Engineering a nanobody against a BLUF domain protein

The target was a BLUF domain-containing protein from Sphingobacteriaceae.

Target sequence: MYNIIYISTSSQFFDDYTLASILEASRENNKQVNVTGILLYADGTFLQVLEGEKEDVEYIFNKIICDFRHSNIIELVKGPVKNRIFVEWAMGFASANADVLQEFEGYVNPAELRFISDESHTAAMILLQSFVQNNRMN

Starting nanobody, numbered sequentially like the target: QVQLQESGGGLVQPGGSLRLSCAASGSIEDIQLLGWYRQPPGKQREWVATIFRNGYPLYADSVKGRFAISRDNAKNTVYLQMNDLKPEDTAVYYCNAATNDEESWGQGTQVTVSS

No experiments stand behind the structures or binding outcomes described here; all are computed predictions.

The L58M form of the binder was predicted to grip the target more tightly than the starting design. Leu58, in the binder's CDR2 loop, had made no lasting contact, whereas methionine reached Leu127 on a target helix. Its longer, flexible side chain probably suited this hydrophobic surface. The mutant became the running best.

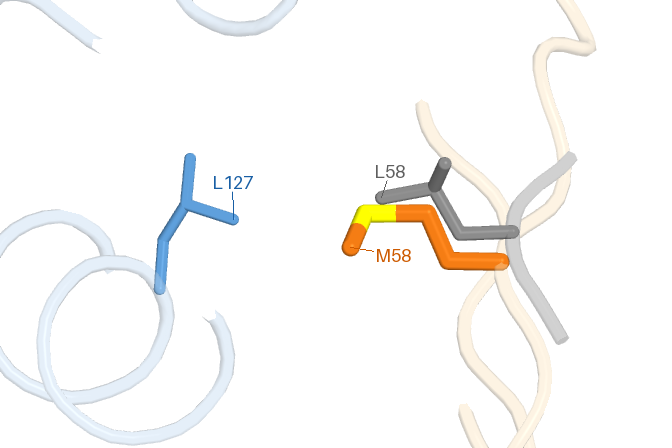
L58M beside target Leu127, with the old side chain gray, the new one orange and target residues blue. In every panel, a dashed line is a polar contact in that particular model; the discussion ignores those that don't recur across predictions.

The binder bearing F52L, also in CDR2, was predicted to engage the target less tightly than the running best. Phe52 had rested against target Leu76, Val77 and Leu127, but leucine reached only Leu76. Binder Leu33 picked up target Leu127, while binder Gln32 lost its hydrogen bond to the backbone of target Lys78, which may have contributed to the decline. The edit was dropped.

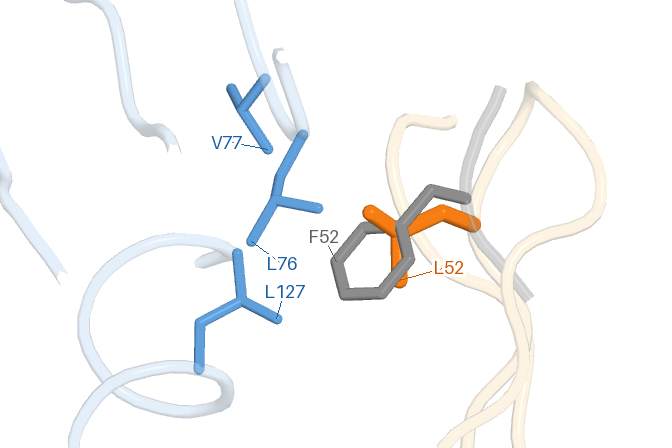
F52L with target Leu76, Val77 and Leu127.

With L33F/F52Y/T99D installed, one edit in each CDR, the nanobody was expected to be a far inferior binder. Binder Leu33 had touched target Ala123 and Ile126, Phe52 had covered its hydrophobic patch, and Thr99 had shared a backbone hydrogen bond with target Ala123. The mutant could not be placed reliably on the target and was discarded. Larger side chains may have crowded the interface, but no single edit could be blamed.

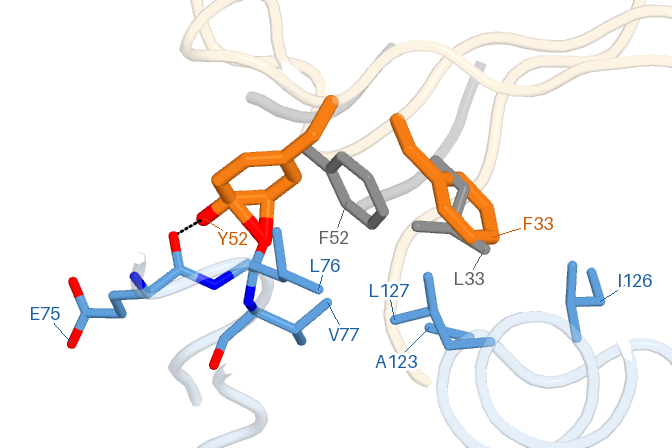
L33F and F52Y near target Leu76, Val77, Ala123, Ile126 and Leu127.

D101G, in CDR3, was a heavy loser for predicted binding. Asp101 had lain against target Lys82 and hydrogen-bonded to its backbone; with glycine, no dependable model of the complex emerged. Removing the side chain plausibly released an anchor and loosened the loop, so aspartate stayed.

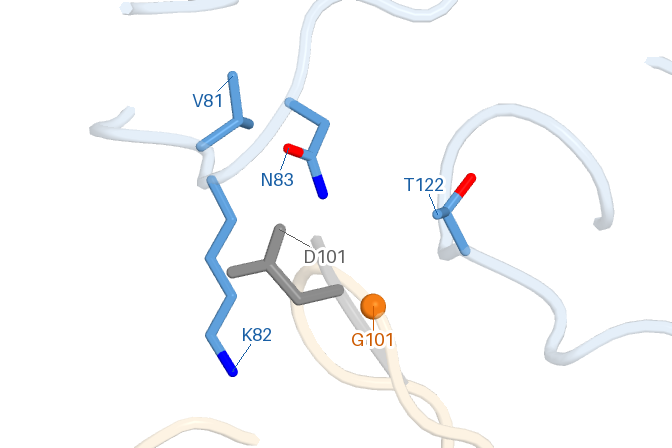
D101G with target Val81, Lys82, Asn83 and Thr122.

The Q32Y form gripped the target less tightly in the model and was set aside. Gln32, in CDR1, had contacted target Val77 and Ala123 while bonding to the Lys78 backbone. Tyrosine preserved the bond and the Val77 contact but lost Ala123, suggesting that a rigid ring fitted poorly between strand and helix. New contacts from binder Met58 to target Ser130, Phe131 and Asn134 did not compensate.

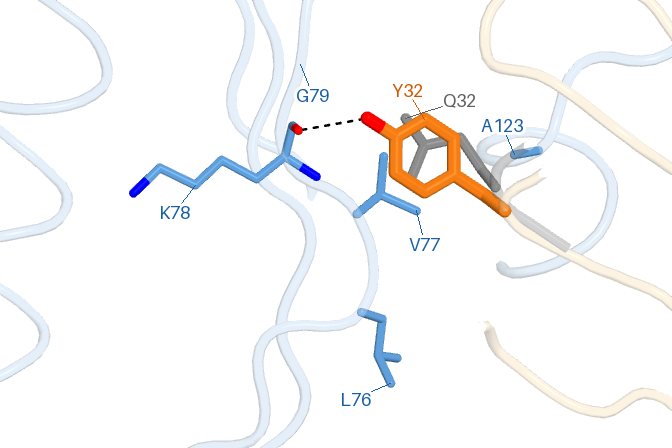
Q32Y with target Val77, Lys78 and Ala123.

The binder bearing Q32I was predicted to engage the target far less tightly than the running best. Isoleucine still met target Val77 and Ala123, but its side chain has no polar group, and the Lys78 bond disappeared. Binder Asn54 also lost its bond to the target Glu75 backbone, and binder Tyr56 left target Leu76. This loosening along the strand apparently outweighed added helix contacts, and the edit was rejected.

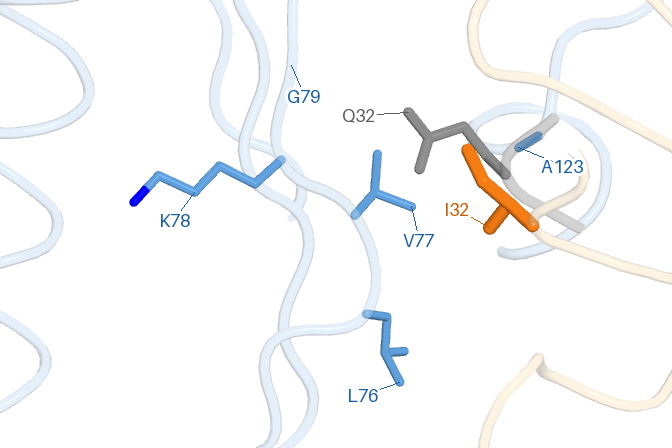
Q32I with target Leu76, Val77, Lys78 and Ala123.

With Q32N installed, the nanobody was expected to be an inferior binder. Asparagine retained an amide and the contacts with target Val77 and Ala123, yet the bonds to the target Lys78 and Glu75 backbones were again lost. Being one methylene shorter, it probably lacked the necessary reach. Gln32 was retained.

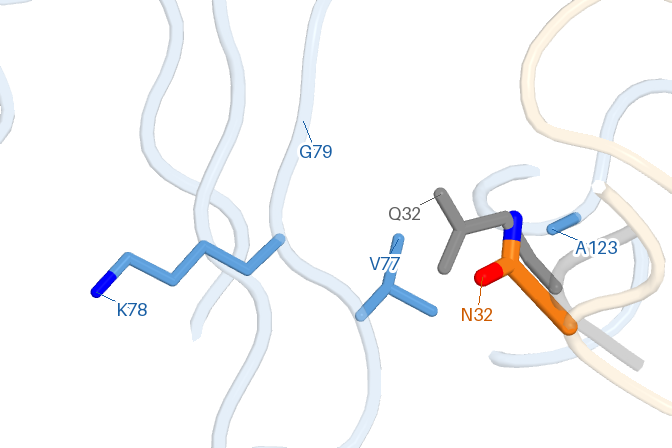
Q32N with target Val77, Lys78, Gly79 and Ala123.

F52A/T99D/E103G was a winner for predicted binding and joined L58M in the running best. Ala52 only grazed target Leu76, but binder Leu33 gained target Val77 and Leu127 in place of Ile126, and binder Met58 gained Leu76. Neighbors thus appeared to take over the surface vacated by the ring. In CDR3, Asp99 kept the backbone bond to target Ala123, while Gly103 gave up glutamate's hydrogen bonds to target His121 and its contact with Ile126. A salt bridge from binder Asp61 to target Arg136 also disappeared. The gain could not be assigned to any one edit.

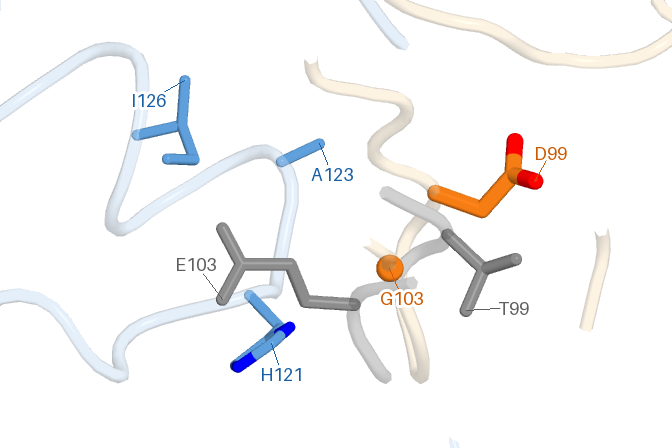
E103G and T99D with target His121, Ala123 and Ile126.

The N100H form was predicted to grip the target about as tightly as the new running best. Asn100, in CDR3, had hydrogen-bonded to target Asn3 and the Pro80 backbone while touching Val81. Histidine kept the Asn3 bond and Val81 contact, bonded to the Lys78 backbone instead, and leaned on Lys78 and Gly79. This seemed an even exchange, and the edit was not adopted.

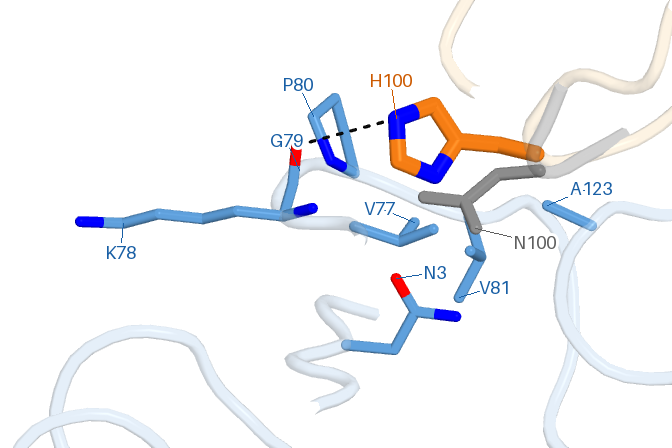
N100H with target Asn3, Lys78, Gly79, Pro80 and Val81.

The binder bearing D99T was computed to engage the target more tightly than the running best, and this reversion was carried forward. Either residue made the backbone bond to target Ala123, but with threonine, binder Gln32 regained target Ala123 and binder Leu33 regained Ile126, although binder Asp101 left target Val81. Branched threonine may have settled the loops more favorably. The earlier triple mutant had therefore probably improved despite T99D.

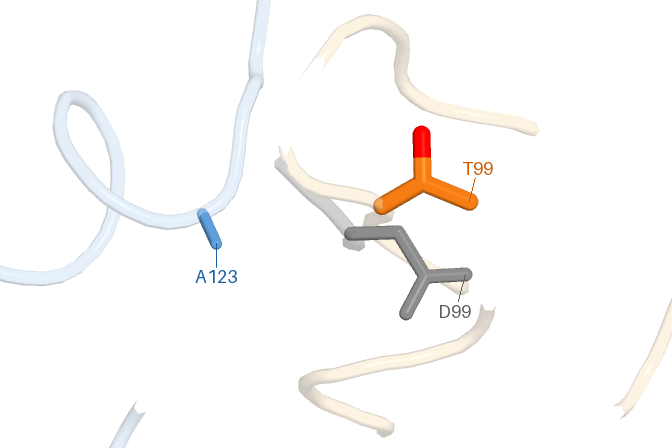
D99T beside target Ala123.

With L33I/Y56R/E102Y installed, the nanobody was expected to be a far inferior binder, and none of these edits was kept. Ile33 lost target Ile126. Tyr56, in CDR2, had covered target Ile7, Ile74 and Leu76, whereas arginine found no stable partner, as might be expected of a charged group facing a hydrophobic patch. Binder position 102 remained peripheral. The bonds to the target Lys78 and Glu75 backbones also vanished, though each edit's share of the damage was unresolved.

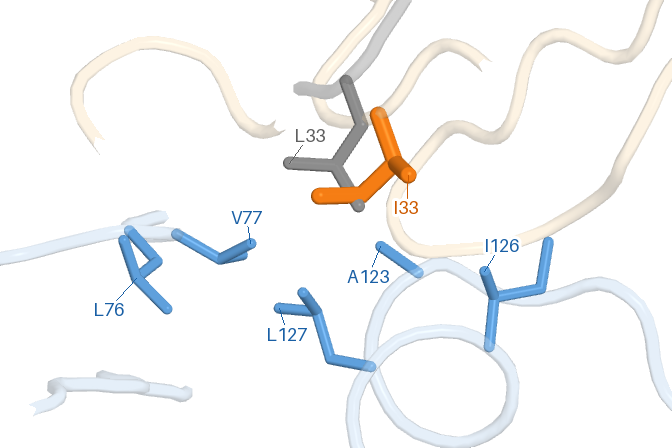
L33I with target Val77, Ala123, Ile126 and Leu127.

A98T/E102N/G103Y, all in CDR3, lost heavily in predicted binding and was discarded. Ala98 had touched target Ala123, and threonine added Thr122 and Ile126. Tyr103 settled against target His121, while Asn102 stayed marginal. However, binder Leu33 lost target Val77, and binder Met58 moved from target Leu76 and Leu127 to Ser130 and Phe131. The combined bulk may have levered the binder off the hydrophobic center.

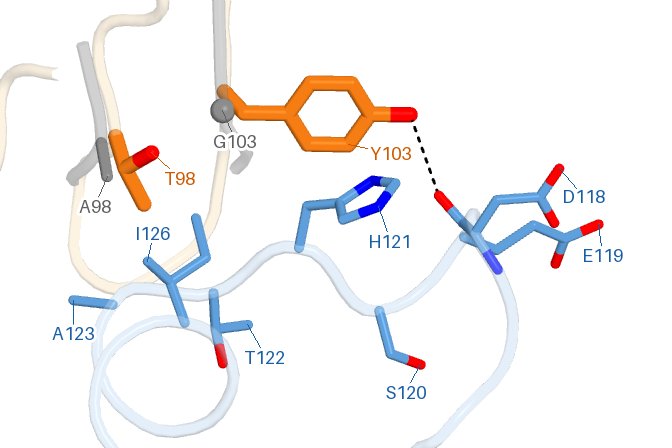
A98T and G103Y with target His121, Thr122, Ala123 and Ile126.

The N96L form gripped the target less tightly in the model. Asn96, in CDR3, had only brushed target Ile126, and leucine made fuller contact. The binder also regained the salt bridge to target Arg136 and a backbone bond to target His121. These gains did not explain the decline, and the edit was dropped.

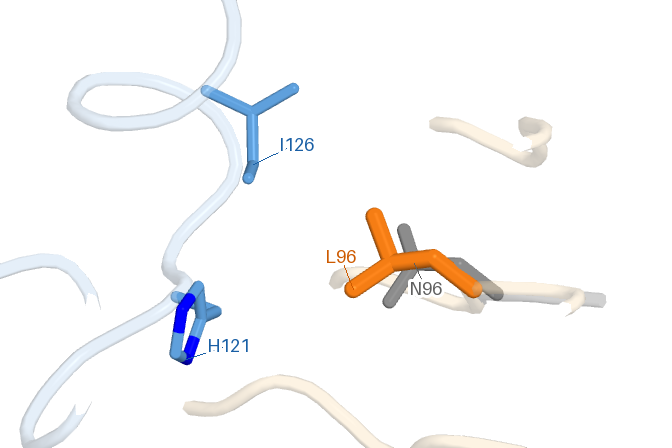
N96L with target His121 and Ile126.

The binder bearing Q32N, now in the updated background, was predicted to engage the target less tightly than the running best. Asparagine again missed the target Lys78 backbone. Binder Leu33 also lost target Val77, and binder Met58 lost Leu76 and Leu127. The repeated result supported a role for glutamine's length, and Gln32 stayed.

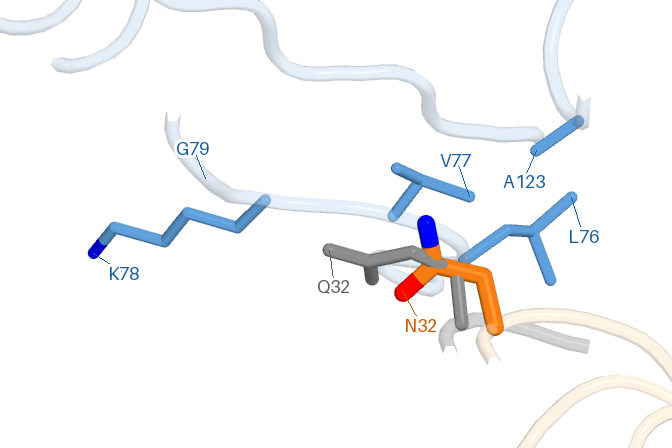
Q32N with target Leu76, Val77, Lys78 and Ala123.

With N100F installed, the nanobody was expected to be a far inferior binder. The ring spread across target Asn3, Val77, Lys78, Gly79 and Val81 but could not replace asparagine's hydrogen bonds. Binder Gln32 lost its bond to Lys78 as well. Covering polar groups without satisfying them was a likely cost, and the edit was rejected.

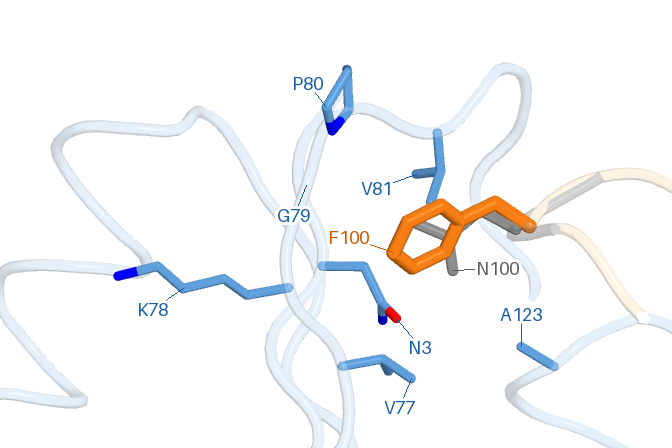
N100F with target Asn3, Val77, Lys78, Gly79, Pro80 and Val81.

N100V was a loser for predicted binding and was not retained. Valine touched target Asn3 and Val81 but bonded to neither Asn3 nor Pro80, and binder Gln32 slipped off target Ala123. Since bulky, polar histidine had been tolerated, missing hydrogen bonds seemed a better explanation than size alone.

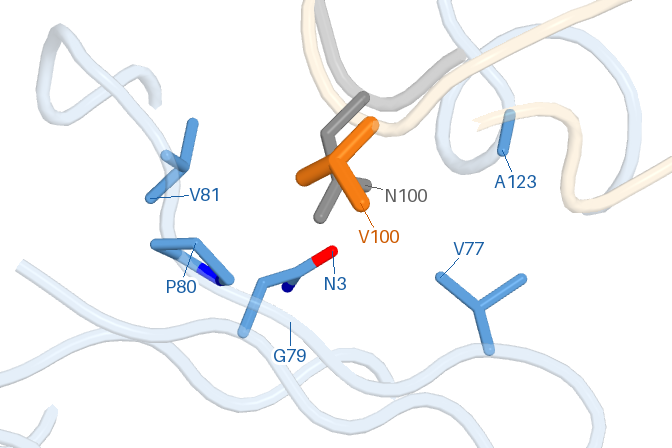
N100V with target Asn3, Pro80, Val81 and Ala123.

The L33M form was predicted to grip the target less tightly. Leu33 had bridged target Val77 on the strand and Ala123, Ile126 and Leu127 on the helix; methionine held only Ala123 and Leu127. Binder Met58 also left target Leu76 and Leu127. Leucine's particular branched shape probably filled this junction better, and it remained.

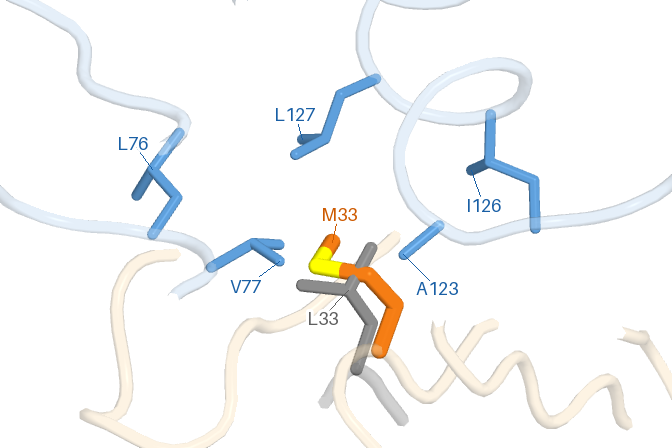
L33M with target Val77, Ala123, Ile126 and Leu127.

The binder bearing G103D was computed to engage the target less tightly than the running best. Where glycine had skimmed target Ser120 and His121, aspartate hydrogen-bonded to the backbone and side chain of His121, and the salt bridge to target Arg136 returned. In exchange, binder Trp105 lost target His121, Met58 lost Leu76, and Asp61 lost its backbone bond to Asn134. The new polar contacts apparently did not repay those losses, so glycine stayed.

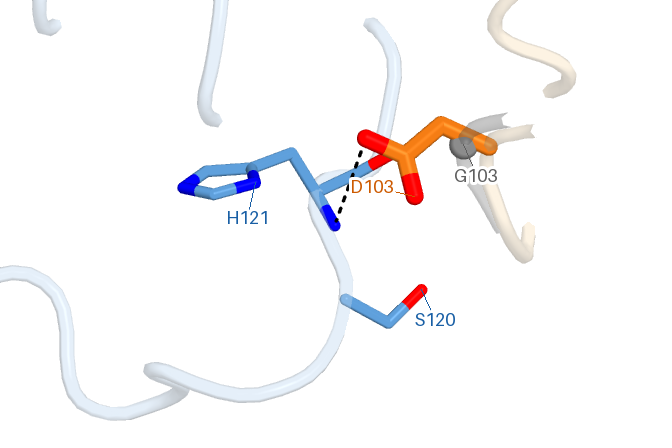
G103D with target Ser120 and His121.

The best design overall carried F52A/L58M/E103G, with Thr99 restored. It was predicted to bind far better than the starting nanobody, and its interface was modelled with confidence.

Final sequence: QVQLQESGGGLVQPGGSLRLSCAASGSIEDIQLLGWYRQPPGKQREWVATIARNGYPMYADSVKGRFAISRDNAKNTVYLQMNDLKPEDTAVYYCNAATNDEGSWGQGTQVTVSS

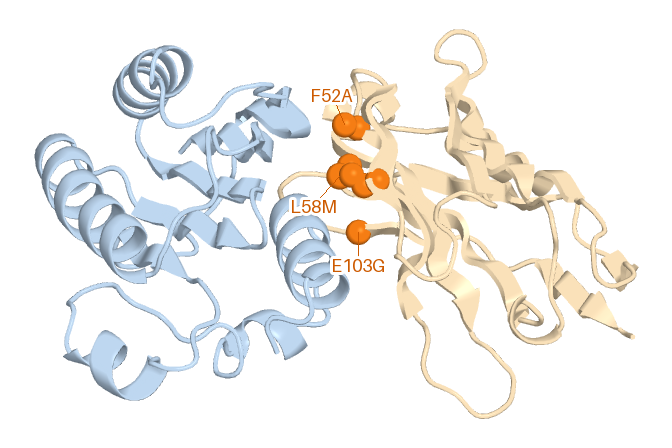
The final complex, with the target pale blue, the binder pale orange and the side chains that differ from the start as orange spheres.

For this target, the predictions favored hydrophobic coverage of the strand bearing Ile74, Leu76 and Val77 and the helix bearing Ala123, Ile126 and Leu127. The binder supplied it through branched Leu33, aromatic Tyr56 and flexible Met58. Small residues at binder positions 52 and 103 were favored together, and threonine was preferred to aspartate at 99. Around this center, the predictions favored polar anchors to the target backbone: a long amide at binder position 32 for Lys78, Asn54 for Glu75, Asp101 for Lys82, and asparagine or histidine at 100, which also bonded to target Asn3.

The changes to avoid in the binder were shorter or aromatic replacements for Gln32, nonpolar residues at 100, glycine at 101, methionine at 33, leucine at 52 or 96, and aspartate at 103. Charge at 56 and added bulk at 98 were suspect, although tested only in combinations. Extra contacts at the rim generally brought no predicted benefit when central packing or backbone hydrogen bonds were lost in return.